The target is a Cro/CI family transcriptional regulator from Pseudomonas.

Target sequence: MEIKLHDYVAKHGQAKAADLLGVTPPSLHMALASGRDIRVVTRRGCVSAYEIRPFPSPAAKKRWEGRP

Starting nanobody, numbered sequentially along its chain: QVQLQESGGGLVQAGGSLRLSCAASGHTSSIFIIGWFRQAPGKEREFVGAINWRRGITSYADSVKDRFTISRDNAKNTVYLEMNNLKPEDTAVYYCAAVLERDFYDSFGNLRYYWGQGTQVTVSS

Computed backbone of the complex, before any changes:
């Protein structure tokens, strides 16, 4: 089961989500404010998260396309 | 190097409103996120809310959600914390802190904060 970090936090509440993810509340909120695409995966009581990053990176893609 | 200075604290009656300012100076182009924290006497420093410097994305602690609003004026390099419907439990020293894009974590993997000096908010019953 995979959902966006924002949805995971809405489901569990801030304190529980931070605890389950093994991060501090400030770290959770910095991640929520960062604009990063973070997904939470739950499997048989294990919780992990990963960030989806575009490929090529936005900076590399911009140079590749020749746009300002 | 980034410096932060809070202002706008004071004494306010319960139910009242107050706006805090966090003025940034120095190398402000490196700022990624500005956060607000508070510390009541005898308690640990508590996260209040944060704003993405460039994108304006916000995140708030549940205890202040719907009562506090963070905004920014990048022309003035200033972030605001608007506090409404204040309660005695909101009494604290309020700090702003910056997280920088290239200096996000310290060597131990903890978030690296650049702190202001704090401003006192006192809410009378």
């Amino acid at each position: 089961m995979e959902i966006k970090l924002h949805d995971y936090v809405a489901k569990h509440g801030q304190a529980k989500a931070a605890d389950l993810l093994g991060v501090t509340p400030p770290s959770l909120h910095m991640a929520l404010a960062s604009g990063r695409d973070i997904r939470v995966v739950t499997r048989r009581g294990c919780v992990s998260a990963y960030e989806i990053r575009p490929f090529p990176s936005p900076a590399a893609k911009k140079r590749w396309e020749g746009r300002p | 190097q980034v410096q932060l200075q809070e202002s706008g604290g004071g004494l306010v009656q319960a139910g009242g409103s107050l706006r805090l300012s966090c003025a940034a100076s120095g190398h402000t182009s490196s700022i990624f996120i500005i956060g607000w924290f508070r510390q009541a006497p005898g308690k640990e420093r508590e996260f209040v809310g944060a704003i993405n410097w460039r994108r304006g994305i916000t995140s708030y602690a549940d205890s202040v959600k719907d009562r506090f609003t963070i905004s920014r004026d990048n022309a003035k390099n200033t972030v605001y914390l608007e506090m409404n419907n204040l309660k005695p439990e909101d009494t604290a020293v309020y700090y702003c802190a910056a997280v920088l894009e290239r200096d996000f974590y310290d060597s131990f993997g903890n978030l690296r904060y650049y702190w202001g000096q704090g401003t006192q908010v006192t809410v009378s019953s």

All structures and binding outcomes here come from computed models of the interface rather than from measurement.

## F32L+I57F

Problem: Would F32L+I57F be a step backward from the starting design, our initial baseline?

Solution: Yes, predicted binding worsens sharply. In the baseline, binder F32 (CDR1) rests against target S34, and binder I57 (CDR2) against target A33. The variant cannot be placed reliably, so neither substitution can be singled out.

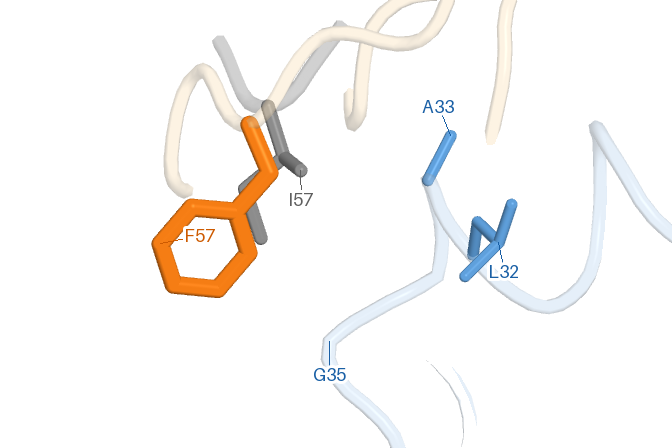
I57F near target L32, A33 and G35, with the old side chain gray, the new one orange and target residues blue. These views use one predicted model apiece and draw its polar contacts as dashes; the discussion ignores those that don't recur across predictions.

## I33M+L111G

Problem: In which direction does I33M+L111G push binding?

Solution: Downward, the prediction says. Binder I33 (CDR1) and L111 (CDR3) both lean on target M30, and also meet target A33 and S27, respectively. The variant's position is uncertain, but trading a branched side chain for a flexible one and removing another plausibly loosens the hydrophobic cover over that methionine.

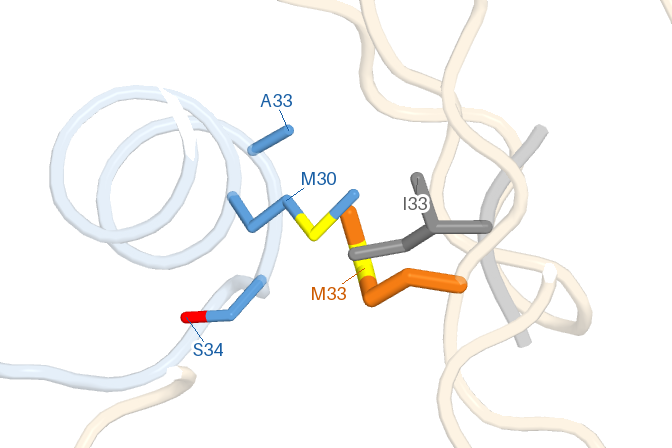
I33M near target M30, A33 and S34.

## F32Y+Y113N

Problem: Does F32Y+Y113N impair binding?

Solution: Yes, predicted binding is badly impaired, and no dependable complex emerges. Binder F32 gains a hydroxyl beside target S34, while binder Y113 (CDR3) loses the ring that lay against target M30. A small, polar asparagine seems a poor partner for methionine, though either change could be responsible.

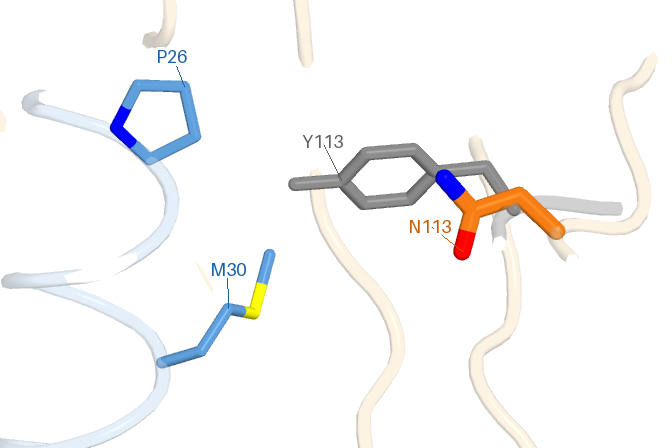
Y113N, overlaid on the baseline pose, near target P26 and M30.

## S59R

Problem: Does S59R leave binding intact?

Solution: No, it is expected to weaken binding greatly. Binder S59 (CDR2) sits against target H29 and hydrogen-bonds to it. With arginine, the model finds no convincing arrangement, suggesting that a long, charged side chain cannot fit where serine does.

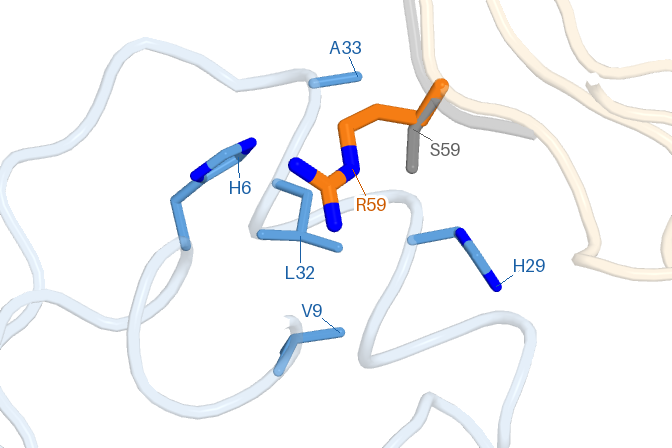
S59R, overlaid on the baseline pose, near target H29, L32 and A33.

## F32V+S59D

Problem: How does F32V+S59D alter the interaction?

Solution: The modelled interaction is greatly diminished. Valine removes the binder's ring beside target S34, and aspartate puts a charge beside target H29. The docking is too uncertain to show which matters more.

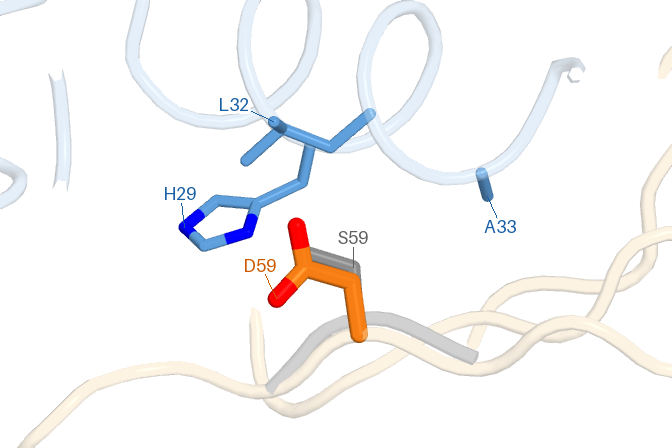
S59D, overlaid on the baseline pose, near target H29, L32 and A33.

## R55Q+R112P

Problem: Does R55Q+R112P improve recognition of the target?

Solution: Yes, predicted recognition improves, and this variant becomes the baseline. Binder position 55 (CDR2) goes from grazing target G35 to grazing S34 and G35, while position 112 (CDR3) has no lasting contact before or after. Elsewhere, binder F104 (CDR3) settles onto target M30, A31 and S34, and binder L111 leaves target S27. Proline may reshape the loop, or shedding positive charge may help, but the two substitutions are not separated.

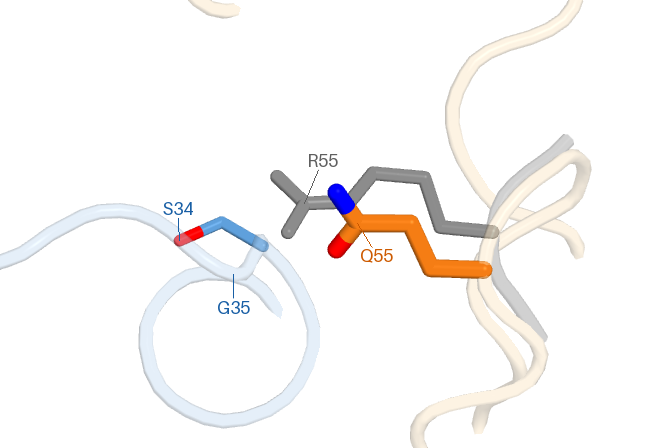
R55Q near target S34 and G35.

## G109P

Problem: Would G109P set this binder back?

Solution: No, it is a predicted step forward and is kept. Binder G109 (CDR3) only brushes target T24 and S27. Proline nestles against target V23, and its backbone hydrogen-bonds to target S27. The ring probably supplies nonpolar surface while steadying a flexible loop.

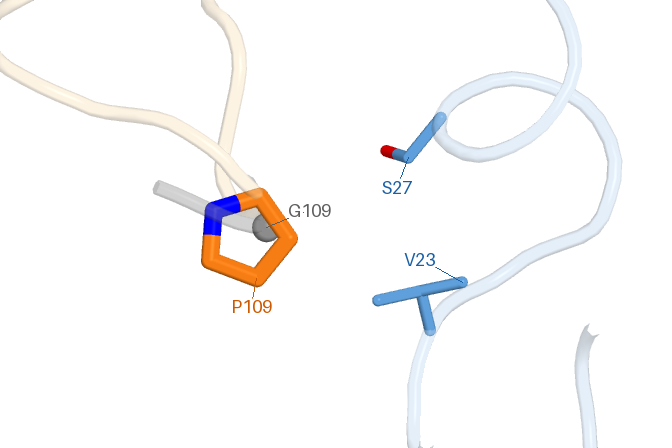
G109P near target V23 and S27.

## F32D+F104W

Problem: Which way does F32D+F104W move binding?

Solution: Nowhere; predicted binding stays about level, and the baseline stands. Binder D32 swaps the contact with target S34 for a salt bridge to target R36. Binder W104 covers target M30, A31, S34 and R36, just as F104 does. Binder Y105 gains packing and a hydrogen bond with target E51, while binder A50 loses target M30. The gains and losses may cancel.

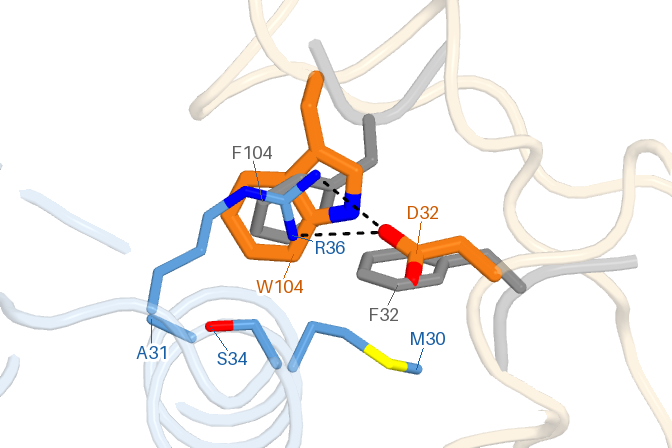
F32D+F104W near target M30, A31, S34 and R36.

## F104V

Problem: Is binding impaired by F104V?

Solution: Yes, according to the prediction, so F104 stays. Binder V104 retains target R36 but no longer reaches M30, A31 or S34. Valine is hydrophobic too, so the likely shortfall is the reach and breadth of an aromatic ring.

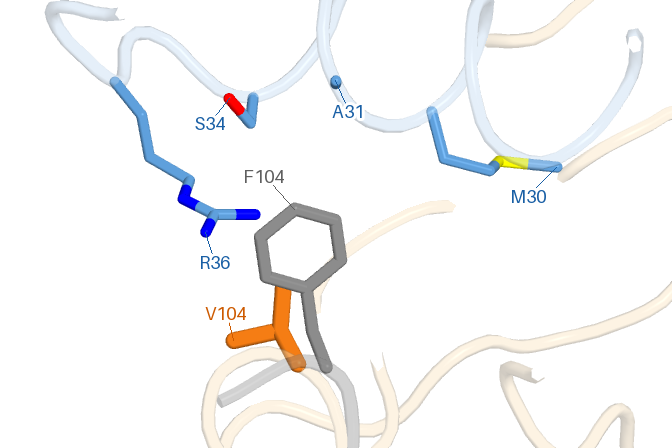
F104V near target M30, A31, S34 and R36.

## T28I+Y105Q

Problem: Does binding survive T28I+Y105Q intact?

Solution: Yes, and it is predicted to improve, making this the new baseline. Binder position 28 (CDR1) makes no consistent target contact as either residue. Binder Y105 (CDR3) lies against target R53 and hydrogen-bonds to it, whereas Q105 only skims target R36 and R53. These contacts do not explain the gain, and neither substitution can claim it alone.

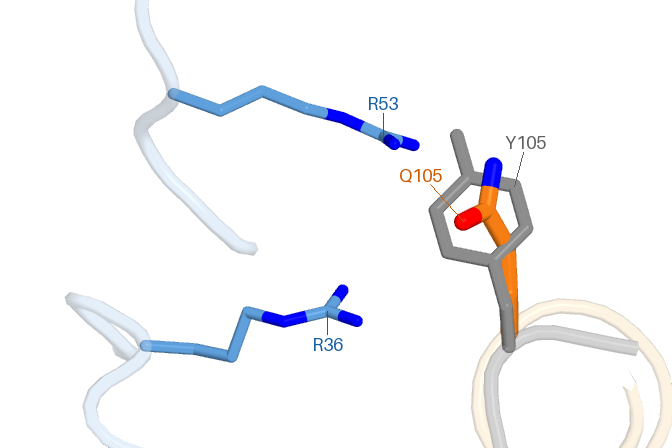
Y105Q near target R36 and R53.

## I57M+S59D

Problem: What does I57M+S59D do to the interaction?

Solution: The computed interaction is diminished. Binder position 57 shifts from target A33 to G35. Binder D59 preserves the hydrogen bond and packing with target H29 and adds L32. Binder I33 picks up target S34, but binder A50 loses target M30. Keeping the histidine bond is apparently not enough, perhaps because the surrounding packing changes.

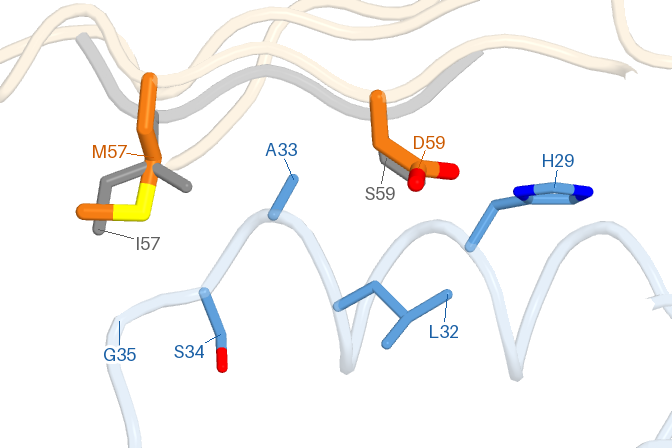
I57M+S59D near target H29, L32, A33 and G35.

## I33F+S59I

Problem: Does I33F+S59I confer better recognition?

Solution: No, predicted recognition is far worse, with no trustworthy placement on the target. Binder F33 may crowd target M30 and A33, and the side chain of binder I59 cannot hydrogen-bond to target H29. Either could account for the drop.

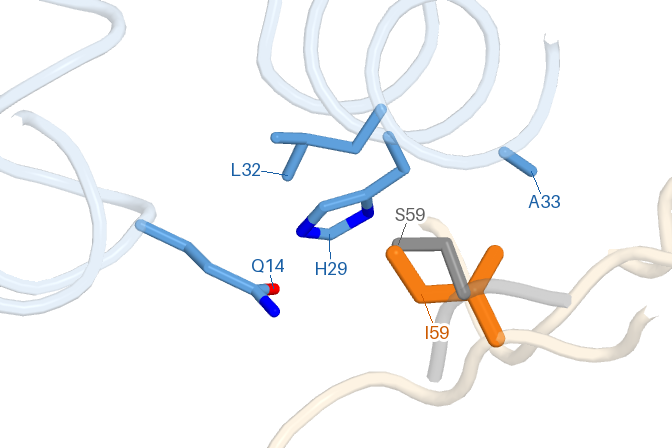
S59I near target Q14, H29, L32 and A33.

## A50L+F104L

Problem: Would A50L+F104L be a step backward?

Solution: Yes, a large one in the model. Binder L50 (CDR2) adds target H29 to alanine's contact with M30, but binder L104 leaves target A31 and S34 and scarcely reaches M30 and R36. Binder framework residues F37 and F47 lose target M30, and binder I33 loses target A33. Extra bulk at 50 may wedge the surfaces apart, compounding the missing ring at 104.

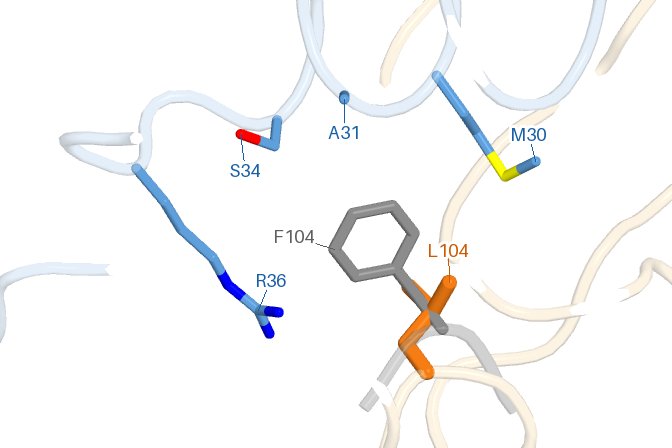
F104L near target M30, A31, S34 and R36.

## F32T+P109N

Problem: Where does F32T+P109N push binding?

Solution: Downward, as modelled. Binder T32 loses touch with target S34. Binder N109 keeps target V23 but exchanges the bond to S27 for hydrogen bonds to the target backbone at G22 and T24. Binder F104 gains a backbone hydrogen bond to target R36 but loses A31, and binder F108 comes off target S27. The new polar contacts seem not to repay the lost packing and rigidity.

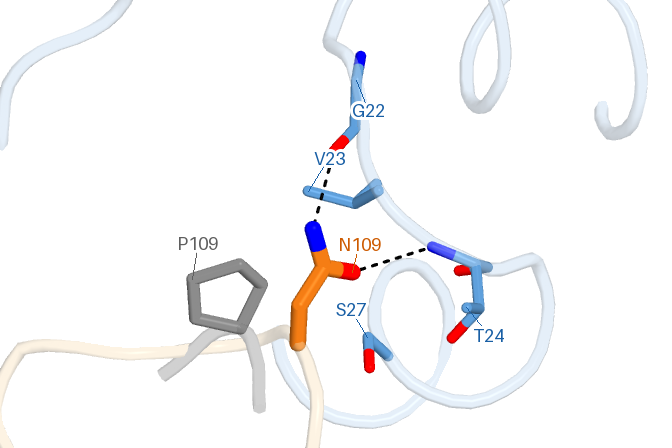
P109N near target G22, V23, T24 and S27.

## N52V+F104E

Problem: Does N52V+F104E impair binding?

Solution: Yes, severely in the prediction, which settles on no clear complex. Binder N52 (CDR2) hydrogen-bonds to the target backbone at A33 and S34, something valine's side chain cannot do. Binder E104 might pair with target R36, but would put a charge beside nonpolar M30 and A31. Both changes are plausible causes.

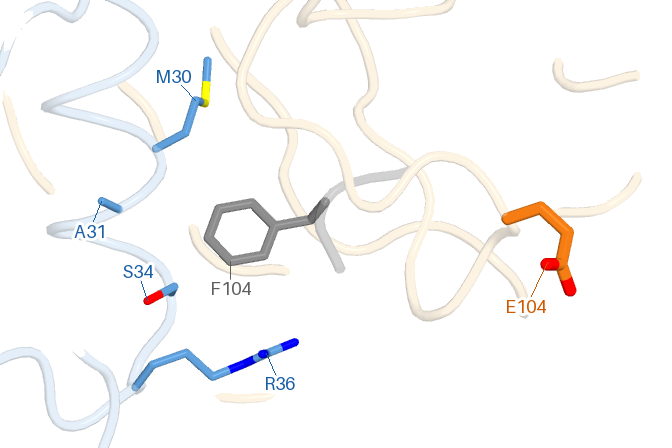
F104E, overlaid on the baseline pose, near target M30, A31, S34 and R36.

## Q55T+F104W

Problem: Does Q55T+F104W leave binding intact?

Solution: No, predicted binding weakens, and the baseline is retained. Binder T55 gives up glutamine's faint contact with target S34 and G35. Binder W104 again preserves phenylalanine's contacts, and binder I33 gains target S34. So little is lost that the contacts leave the decline unexplained.

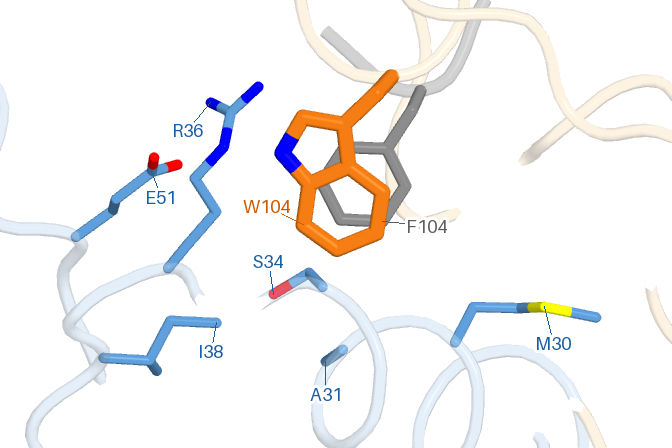
F104W near target M30, A31, S34 and R36.

## What this target wants

The best design carries T28I+R55Q+Y105Q+G109P+R112P. It has a confidently modelled interface and is predicted to bind far better than the start.

Final sequence: QVQLQESGGGLVQAGGSLRLSCAASGHISSIFIIGWFRQAPGKEREFVGAINWRQGITSYADSVKDRFTISRDNAKNTVYLEMNNLKPEDTAVYYCAAVLERDFQDSFPNLPYYWGQGTQVTVSS

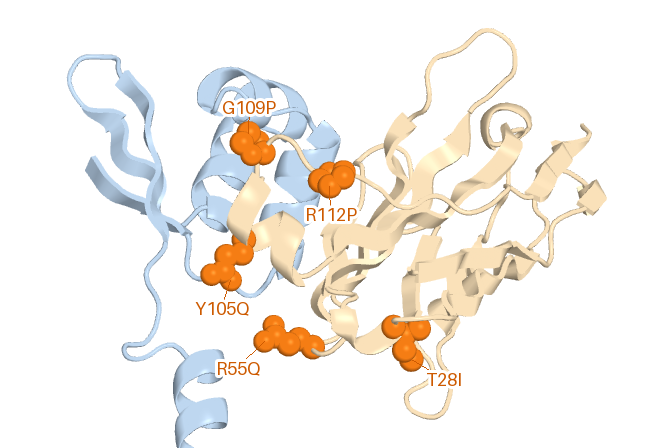
The final complex, with the target pale blue, the binder pale orange and side chains that differ from the start as orange spheres.

The predictions favor a close hydrophobic enclosure around target M30, built from binder I33, F37, F47, A50, V99, F104, L111 and Y113. Binder position 104 appears to need an aromatic ring spanning target M30, A31, S34 and R36, with tryptophan showing no advantage over phenylalanine. Proline suits binder position 109, beside target V23 and S27, while binder F108 covers target S27 and A31.

Around this core, the models favor keeping binder F32 against target S34 and binder I57 against target A33. The polar anchors are a small serine at binder 59 for target H29, binder N52 for the target backbone at A33 and S34, and binder Y60 and D62 for target Q14, though those last positions are untested.

The clearest things to avoid are arginine at binder 59 and a small side chain at 104. Paired substitutions also caution against other replacements at 59, added bulk at 33 or 50, and stripping hydrophobic side chains from around target M30. New hydrogen bonds or salt bridges do not guarantee better predicted binding, especially when they come at the cost of packing.